# Swapping side chains on a minibinder for bacterial ferredoxin

The target, a bacterial ferredoxin: MSKMLMIYPNKCTGCRNCELACSFEHGGTFRPGATRVHTFTWEREGFAVPLMCQQCDDAACVNVCPTGAMHHGPAGSNLVELNPDLCIGCKLCVIACPFGSARYDSVTKSIAKCDTCAGAPQCVAMCPNAALEFVEDAEQTRSRKQVVADKFKTIFEEVN

The starting minibinder: MKEYYREELELAKEYLRKARESKSEEERRVNFRRYLRARNLALGFWMLMKRDPDFDPEYDEELKRQIDEVKEDGKDDYPEFWRHQ

Structure prediction before any mutation:
């Protein structure tokens, strides 16, 4: 059964433990270029959002990829996947992502994008406030995820 | 990681003090949120230290005592809306 990451901004304290966990999992140390989740904080509003690749159904990063390196995973997987053997380093996916969740890592010279840690998301494991959960893919869950993501896009554009 | 843990715990104590000294409710809420943020990050460093196979389990109890003391110190300072979550 496929699962998806859910974000609950009302529970997020902005501590960035998710970034720490993600960096260690994918880069072996704390290094900003290795983290695939990014926490945005609006202190006056009392609001923080840990945001990662939303594994979009109609993924801009897939649509712009010239080689098919960025592609949808198998049916039912809820994944947008990167095949590094096909990647030519053009960075179109970085430009196209409306959430800023595909980023170039200059140390590895590759695209860093959340892959749910192959089903074991460390960001969930390290969140002390349950602001992140890895839950069953259901129609209601997908609808709520899209509403939250759309709200974040509006907020992100407002402060950037 | 031991030094980062200590630094974040000290920062948490400082933000709690600042929240108590704040001149407005907004300033108090911002500083209390910073206290929570620093305290929670210290917890993250402790969890990472525990993943090290060379980590001394006797040290674990002291780290737990230190963070529990910081949590206890701030327990009555929560803004009203967080008490009903």
């Amino acid at each position: 059964m496929s699962k998806m990451l859910m974000i609950y901004p009302n529970k997020c304290t902005g501590c960035r433990n998710c970034e720490l966990a993600c960096s260690f999992e994918h880069g072996g140390t704390f290094r900003p270029g290795a983290t695939r989740v990014h926490t945005f904080t609006w202190e006056r509003e009392g609001f923080a959002v840990p945001l990662m690749c939303q594994q979009c159904d109609d993924a801009a990063c897939v649509n712009v990829c010239p080689t098919g390196a960025m592609h949808h995973g198998p049916a039912g997987s809820n994944l947008v996947e990167l095949n590094p053997d096909l990647c030519i380093g053009c960075k179109l996916c970085v430009i196209a992502c409306p959430f800023g969740s595909a980023r170039y890592d200059s140390v590895t010279k590759s695209i860093a994008k959340c892959d749910t840690c192959a089903g074991a998301p460390q960001c969930v494991a390290m969140c002390p406030n349950a602001a992140l959960e890895f839950v069953e893919d259901a129609e209601q869950t997908r609808s709520r995820k899209q509403v939250v993501a759309d709200k974040f896009k509006t907020i992100f554009e407002e402060v950037n | 990681m031991k030094e980062y843990y200590r630094e974040e715990l000290e920062l948490a104590k400082e933000y709690l003090r600042k929240a108590r000294e704040s001149k407005s409710e907004e300033e108090r809420r911002v500083n209390f949120r910073r206290y929570l943020r620093a305290r929670n990050l210290a917890l993250g460093f402790w969890m990472l230290m525990k993943r090290d196979p060379d980590f001394d389990p006797e040290y674990d109890e002291e780290l737990k005592r230190q963070i529990d003391e910081v949590k206890e110190d701030g327990k009555d300072d929560y803004p009203e809306f967080w008490r009903h979550q």

Every structure and change in binding described here is predicted by computation, not measured.

## N40->Y

Q: Would N40->Y give me a better binder than the parent, meaning the best design so far?

A: No, it is predicted to bind worse. In binder helix 2, N40 hydrogen-bonds to target T13 and N129. Tyrosine still rests against target C15 and P128 but makes neither bond, which probably explains the drop. The starting design remains the parent.

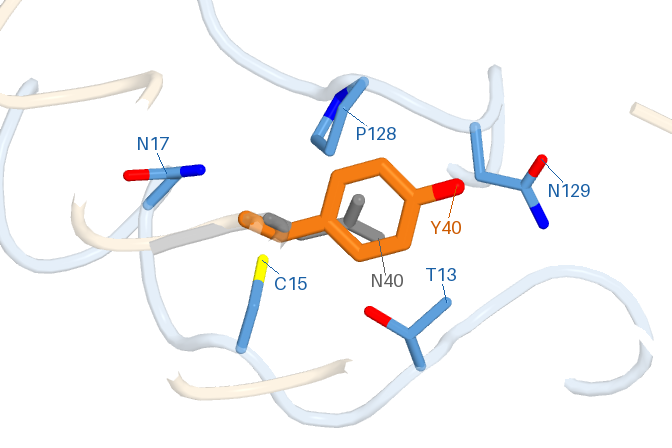
N40->Y beside target T13, C15, N17, P128 and N129, with the old side chain gray, the new one orange and target residues blue. Only one of the repeated predictions is pictured each time, with dashes for its possible hydrogen bonds; the text counts only contacts that most of the models share.

## R33->W

Q: Does the R33->W mutant bind less or more avidly than the parent?

A: About equally avidly, by prediction. R33, in binder helix 2, hydrogen-bonds to the backbone of target C12 and touches G46. Tryptophan gives up that bond and spreads over target T13, G14, E43, G46 and A48. The wider packing seems only to repay the lost bond, and the swap is not kept.

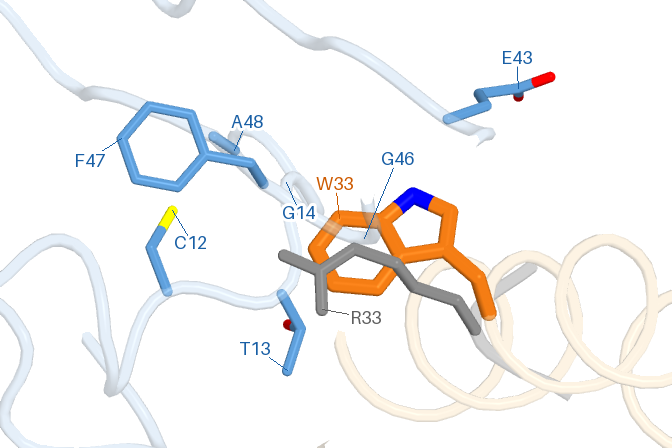
R33->W among target C12, T13, G14, E43, G46, F47 and A48.

## L48->R

Q: In which direction does L48->R push binding?

A: Steeply downward in the prediction. L48, in binder helix 2, nestles against target L20 and M126. The mutant cannot be placed reliably on the target, plausibly because a charged side chain suits this greasy patch poorly. Leucine stays.

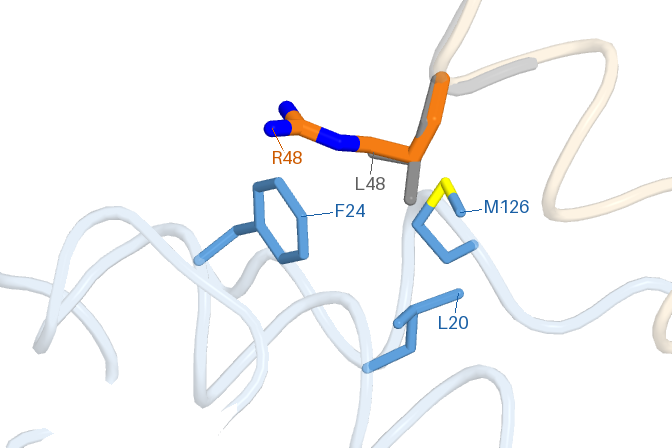
L48->R laid onto the parent's pose, near target L20, F24 and M126.

## N40->Q + G44->N

Q: Would ordering N40->Q + G44->N give me a better binder than I have now?

A: No, expect a far worse one, with no dependable binding geometry. Glutamine may be too long to repeat the bonds of binder N40 with target T13 and N129. One helical turn along, binder G44 grazes target N17 and M126, where asparagine might not fit. Either swap could be responsible, and both are dropped.

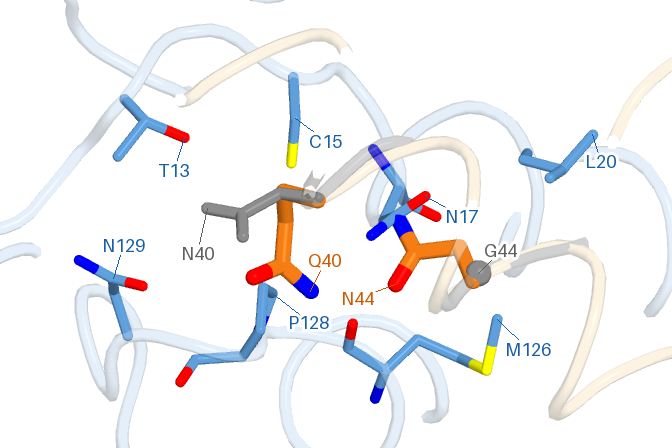
N40->Q + G44->N laid onto the parent's pose, near target T13, N17, M126 and N129.

## R34->I + R37->K

Q: Can you tell me whether R34->I + R37->K binds less or more avidly than the parent?

A: Much less avidly, as modelled. Both arginines reach from binder helix 2 to form salt bridges with target E43, and R37 also lies against target G14 and C15. Isoleucine removes one charge and lysine shortens the other's reach. That likely weakens the pairing, though the mutant's placement is uncertain. The parent stands.

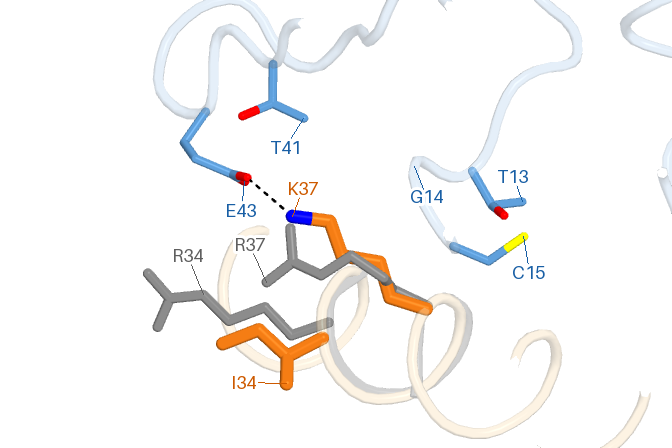
R34->I + R37->K with target T13, G14, C15, T41 and E43.

## R33->W + A42->S

Q: Which way does R33->W + A42->S move binding?

A: Upward, by prediction, and this mutant becomes the parent. Where binder R33 bonded to the backbone of target C12, tryptophan bonds to that of T13 and lies against target T13, T41, G46 and F47. Binder W82 picks up target N10 and K11, while binder N40 loses its bond to target N129.

Position 42, also in binder helix 2, has no lasting target contact before or after. Since R33->W alone was neutral, serine appears to contribute, by itself or together with tryptophan, but the contacts do not show how.

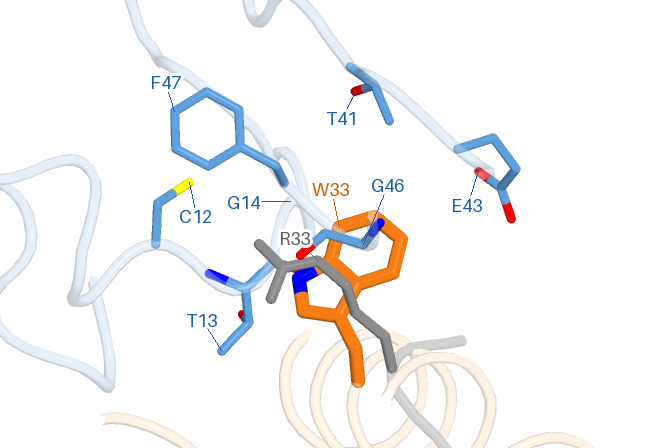
The R33->W swap with target C12, T13, T41, G46 and F47.

## R29->T

Q: Would R29->T give me a better binder than this parent?

A: No, it is predicted to be far worse. R29, in binder helix 2, hydrogen-bonds to the backbone of target E45, whereas threonine, presumably too short, holds no contact. Binder W33 also loses its bond to target T13, and binder W82 leaves target N10 and K11, although binder N40 regains target N129. Arginine is retained.

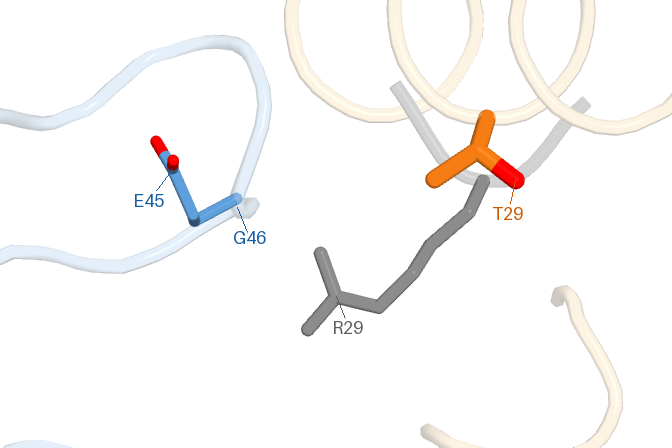
R29->T next to target E45 and G46.

## R37->D + D73->N

Q: Does R37->D + D73->N hold the target less or more avidly than the parent?

A: Far less avidly in the computation, which finds no trustworthy arrangement. Binder R37 lies along target T13, G14 and C15 and pairs with target E43, which aspartate would be expected to repel. D73, in binder helix 3, has no stable target contact. Charge reversal is the likelier cause, but it is not tested separately. Neither swap is kept.

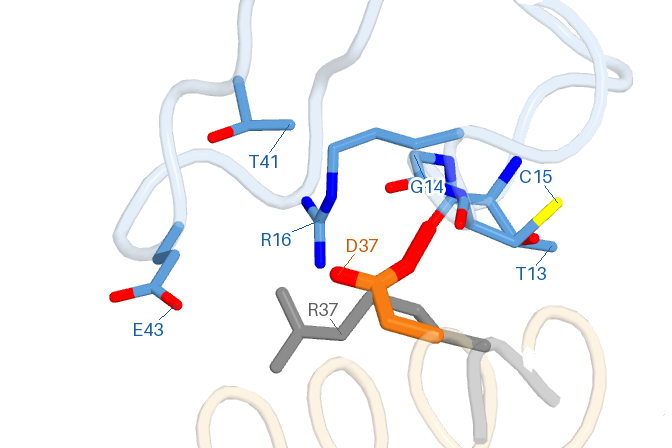
The R37->D swap near target T13, G14, C15 and E43.

## L48->I

Q: In which direction does L48->I push binding?

A: Nowhere much; predicted binding stays put. Isoleucine keeps target M126 and trades target L20 for F30, while binder N40 and W82 gain contacts with target N129. Set beside the arginine result, this suggests that greasiness matters more here than exact shape. The parent keeps leucine.

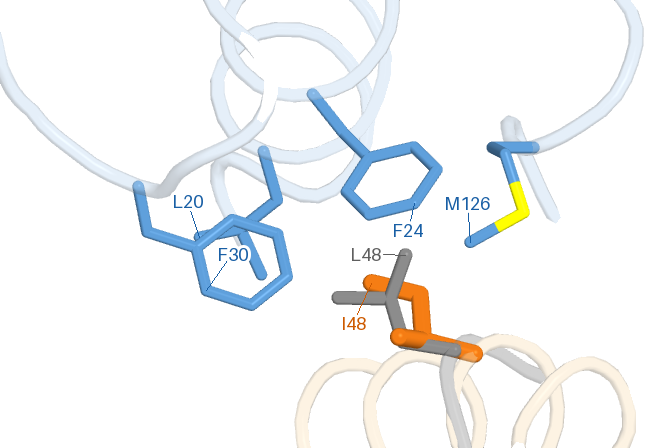
L48->I among target L20, F24, F30 and M126.

## R29->H + G44->S

Q: Would ordering R29->H + G44->S improve on what I have?

A: No, the prediction is a far worse binder whose position on the target is unresolved. Histidine may fall short of the target E45 backbone that binder R29 reaches, and serine may crowd target N17 and M126. Both positions featured in earlier large losses, but their shares here cannot be separated. The parent is unchanged.

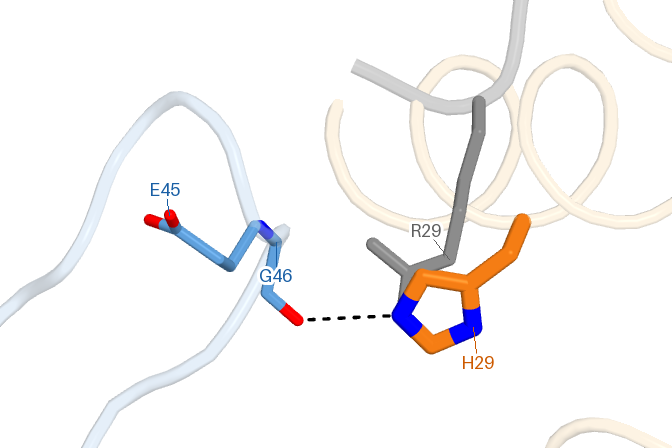
The R29->H swap beside target E45 and G46.

## R34->Y + L36->V

Q: Is R34->Y + L36->V a less or more avid binder than the parent?

A: Much less avid, by prediction, with no reliable complex to inspect. Tyrosine lacks the charge for the salt bridge from binder R34 to target E43. Valine is shorter than binder L36, which leans on target T13, and is less comfortable in a helix. Either could matter, and both are set aside.

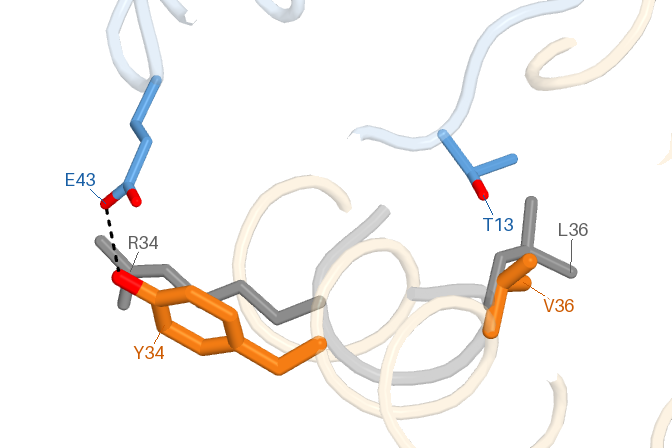
R34->Y + L36->V with target T13 and E43.

## N40->Y alongside W33 and S42

Q: Which way does N40->Y push binding now that the parent carries W33 and S42?

A: Sharply downward, as computed. Here binder N40 bonds to target T13, makes a backbone hydrogen bond with target N17 and touches target C15 and P128. The mutant has no convincing placement. This parent already lacks the bond to target N129, so tyrosine's bulk or the loss of the T13 bond better fits both results. Asparagine stays.

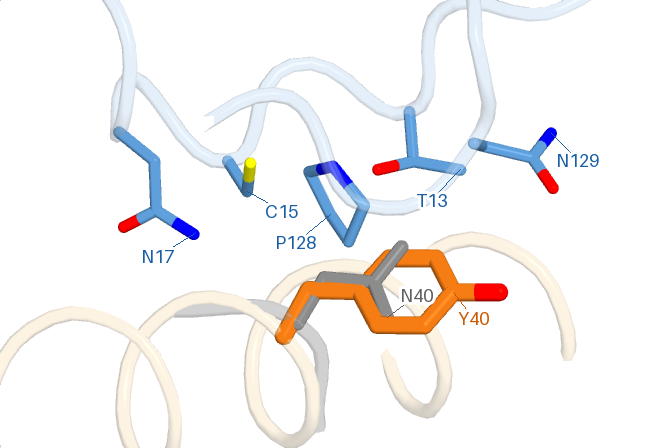
N40->Y near target T13, C15, N17, P128 and N129.

## K2->L

Q: Would K2->L give me a better binder than I have now?

A: Yes, it is predicted to bind better, and it becomes the parent. Neither lysine nor leucine at this spot in binder helix 1 keeps contact with the target. Binder N40 recovers its bond to target N129, but that also happened in mutants that did not improve. An effect on the binder's own fold is possible; the contacts leave the gain unexplained.

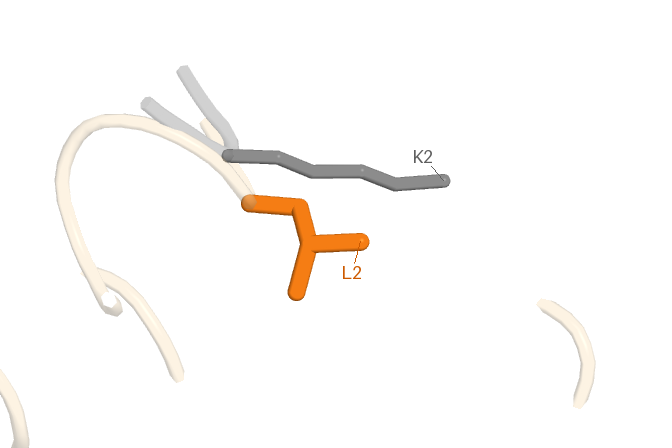
K2->L, with no target residue close enough to be drawn.

## L41->A

Q: Does the L41->A mutant bind less or more avidly than the parent?

A: More avidly, by prediction, so it is carried forward. L41, in binder helix 2, only brushes target C15, N17 and L20, and alanine brushes just the first two. Binder M1 and L48 gain target F30 and binder W33 gains target A48, while binder R37 lets go of target C15. Trimming the side chain may let its neighbours settle more closely.

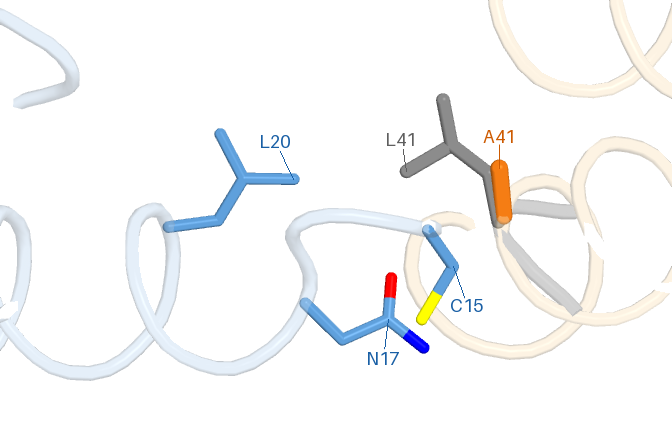
L41->A beside target C15, N17 and L20.

## V30->L

Q: In which direction does V30->L push binding?

A: Neither way; modelled binding is about the same. V30, in binder helix 2, skims target E43 through G46, and leucine does likewise but misses target E45. Binder R51 gains target M126, while the contacts that arrived with L41->A disappear. The extra bulk seems to offer no net benefit, and valine stays.

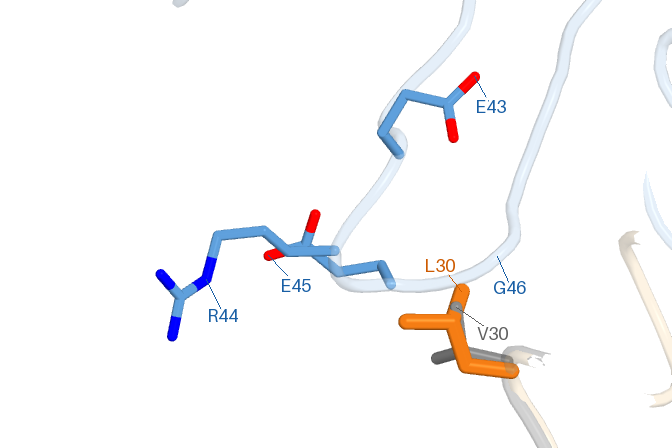
V30->L alongside target E43, R44, E45 and G46.

## K2->L + R33->W + L41->A + A42->S

The best design carries these swaps and is predicted to bind far better than the start, with a confidently modelled interface.

Its sequence: MLEYYREELELAKEYLRKARESKSEEERRVNFWRYLRARNASLGFWMLMKRDPDFDPEYDEELKRQIDEVKEDGKDDYPEFWRHQ

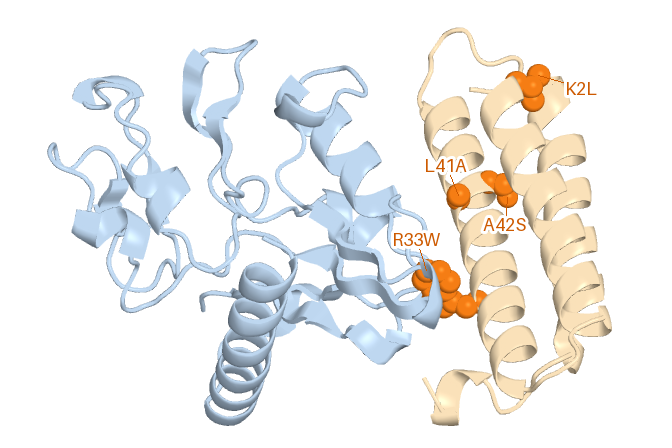
The whole final complex, with the target pale blue, the binder pale orange and the side chains that differ from the start as orange spheres.

Q: What does this target want from a binder?

A: The predictions favor a helix that offers charged, polar and greasy side chains in turn. At one end they favor long, positive ones: binder R34 and R37 pair with target E43, and binder R29 reaches the backbone of target E45. Nearby, binder W33 covers target T13 and G46 through A48 and bonds to the backbones of target C12 and G46, though tryptophan alone brought no gain. Binder L36 and the loop residue W82 add packing on target T13.

In the middle, the predictions favor a compact polar side chain, binder N40, bonded to target T13 and N129, with small neighbours at A41 and probably G44. At the far end they favor hydrophobic residues, with binder F45, M47 and L48 covering the patch formed by target L20, F30 and M126. Binder L2 and S42 come with predicted gains despite having no lasting target contact.

The predictions argue against tyrosine at binder position 40, arginine at 48 and a shorter side chain at 29. Replacing binder R34 or R37, or enlarging G44, also looks risky, although that evidence comes only from paired swaps.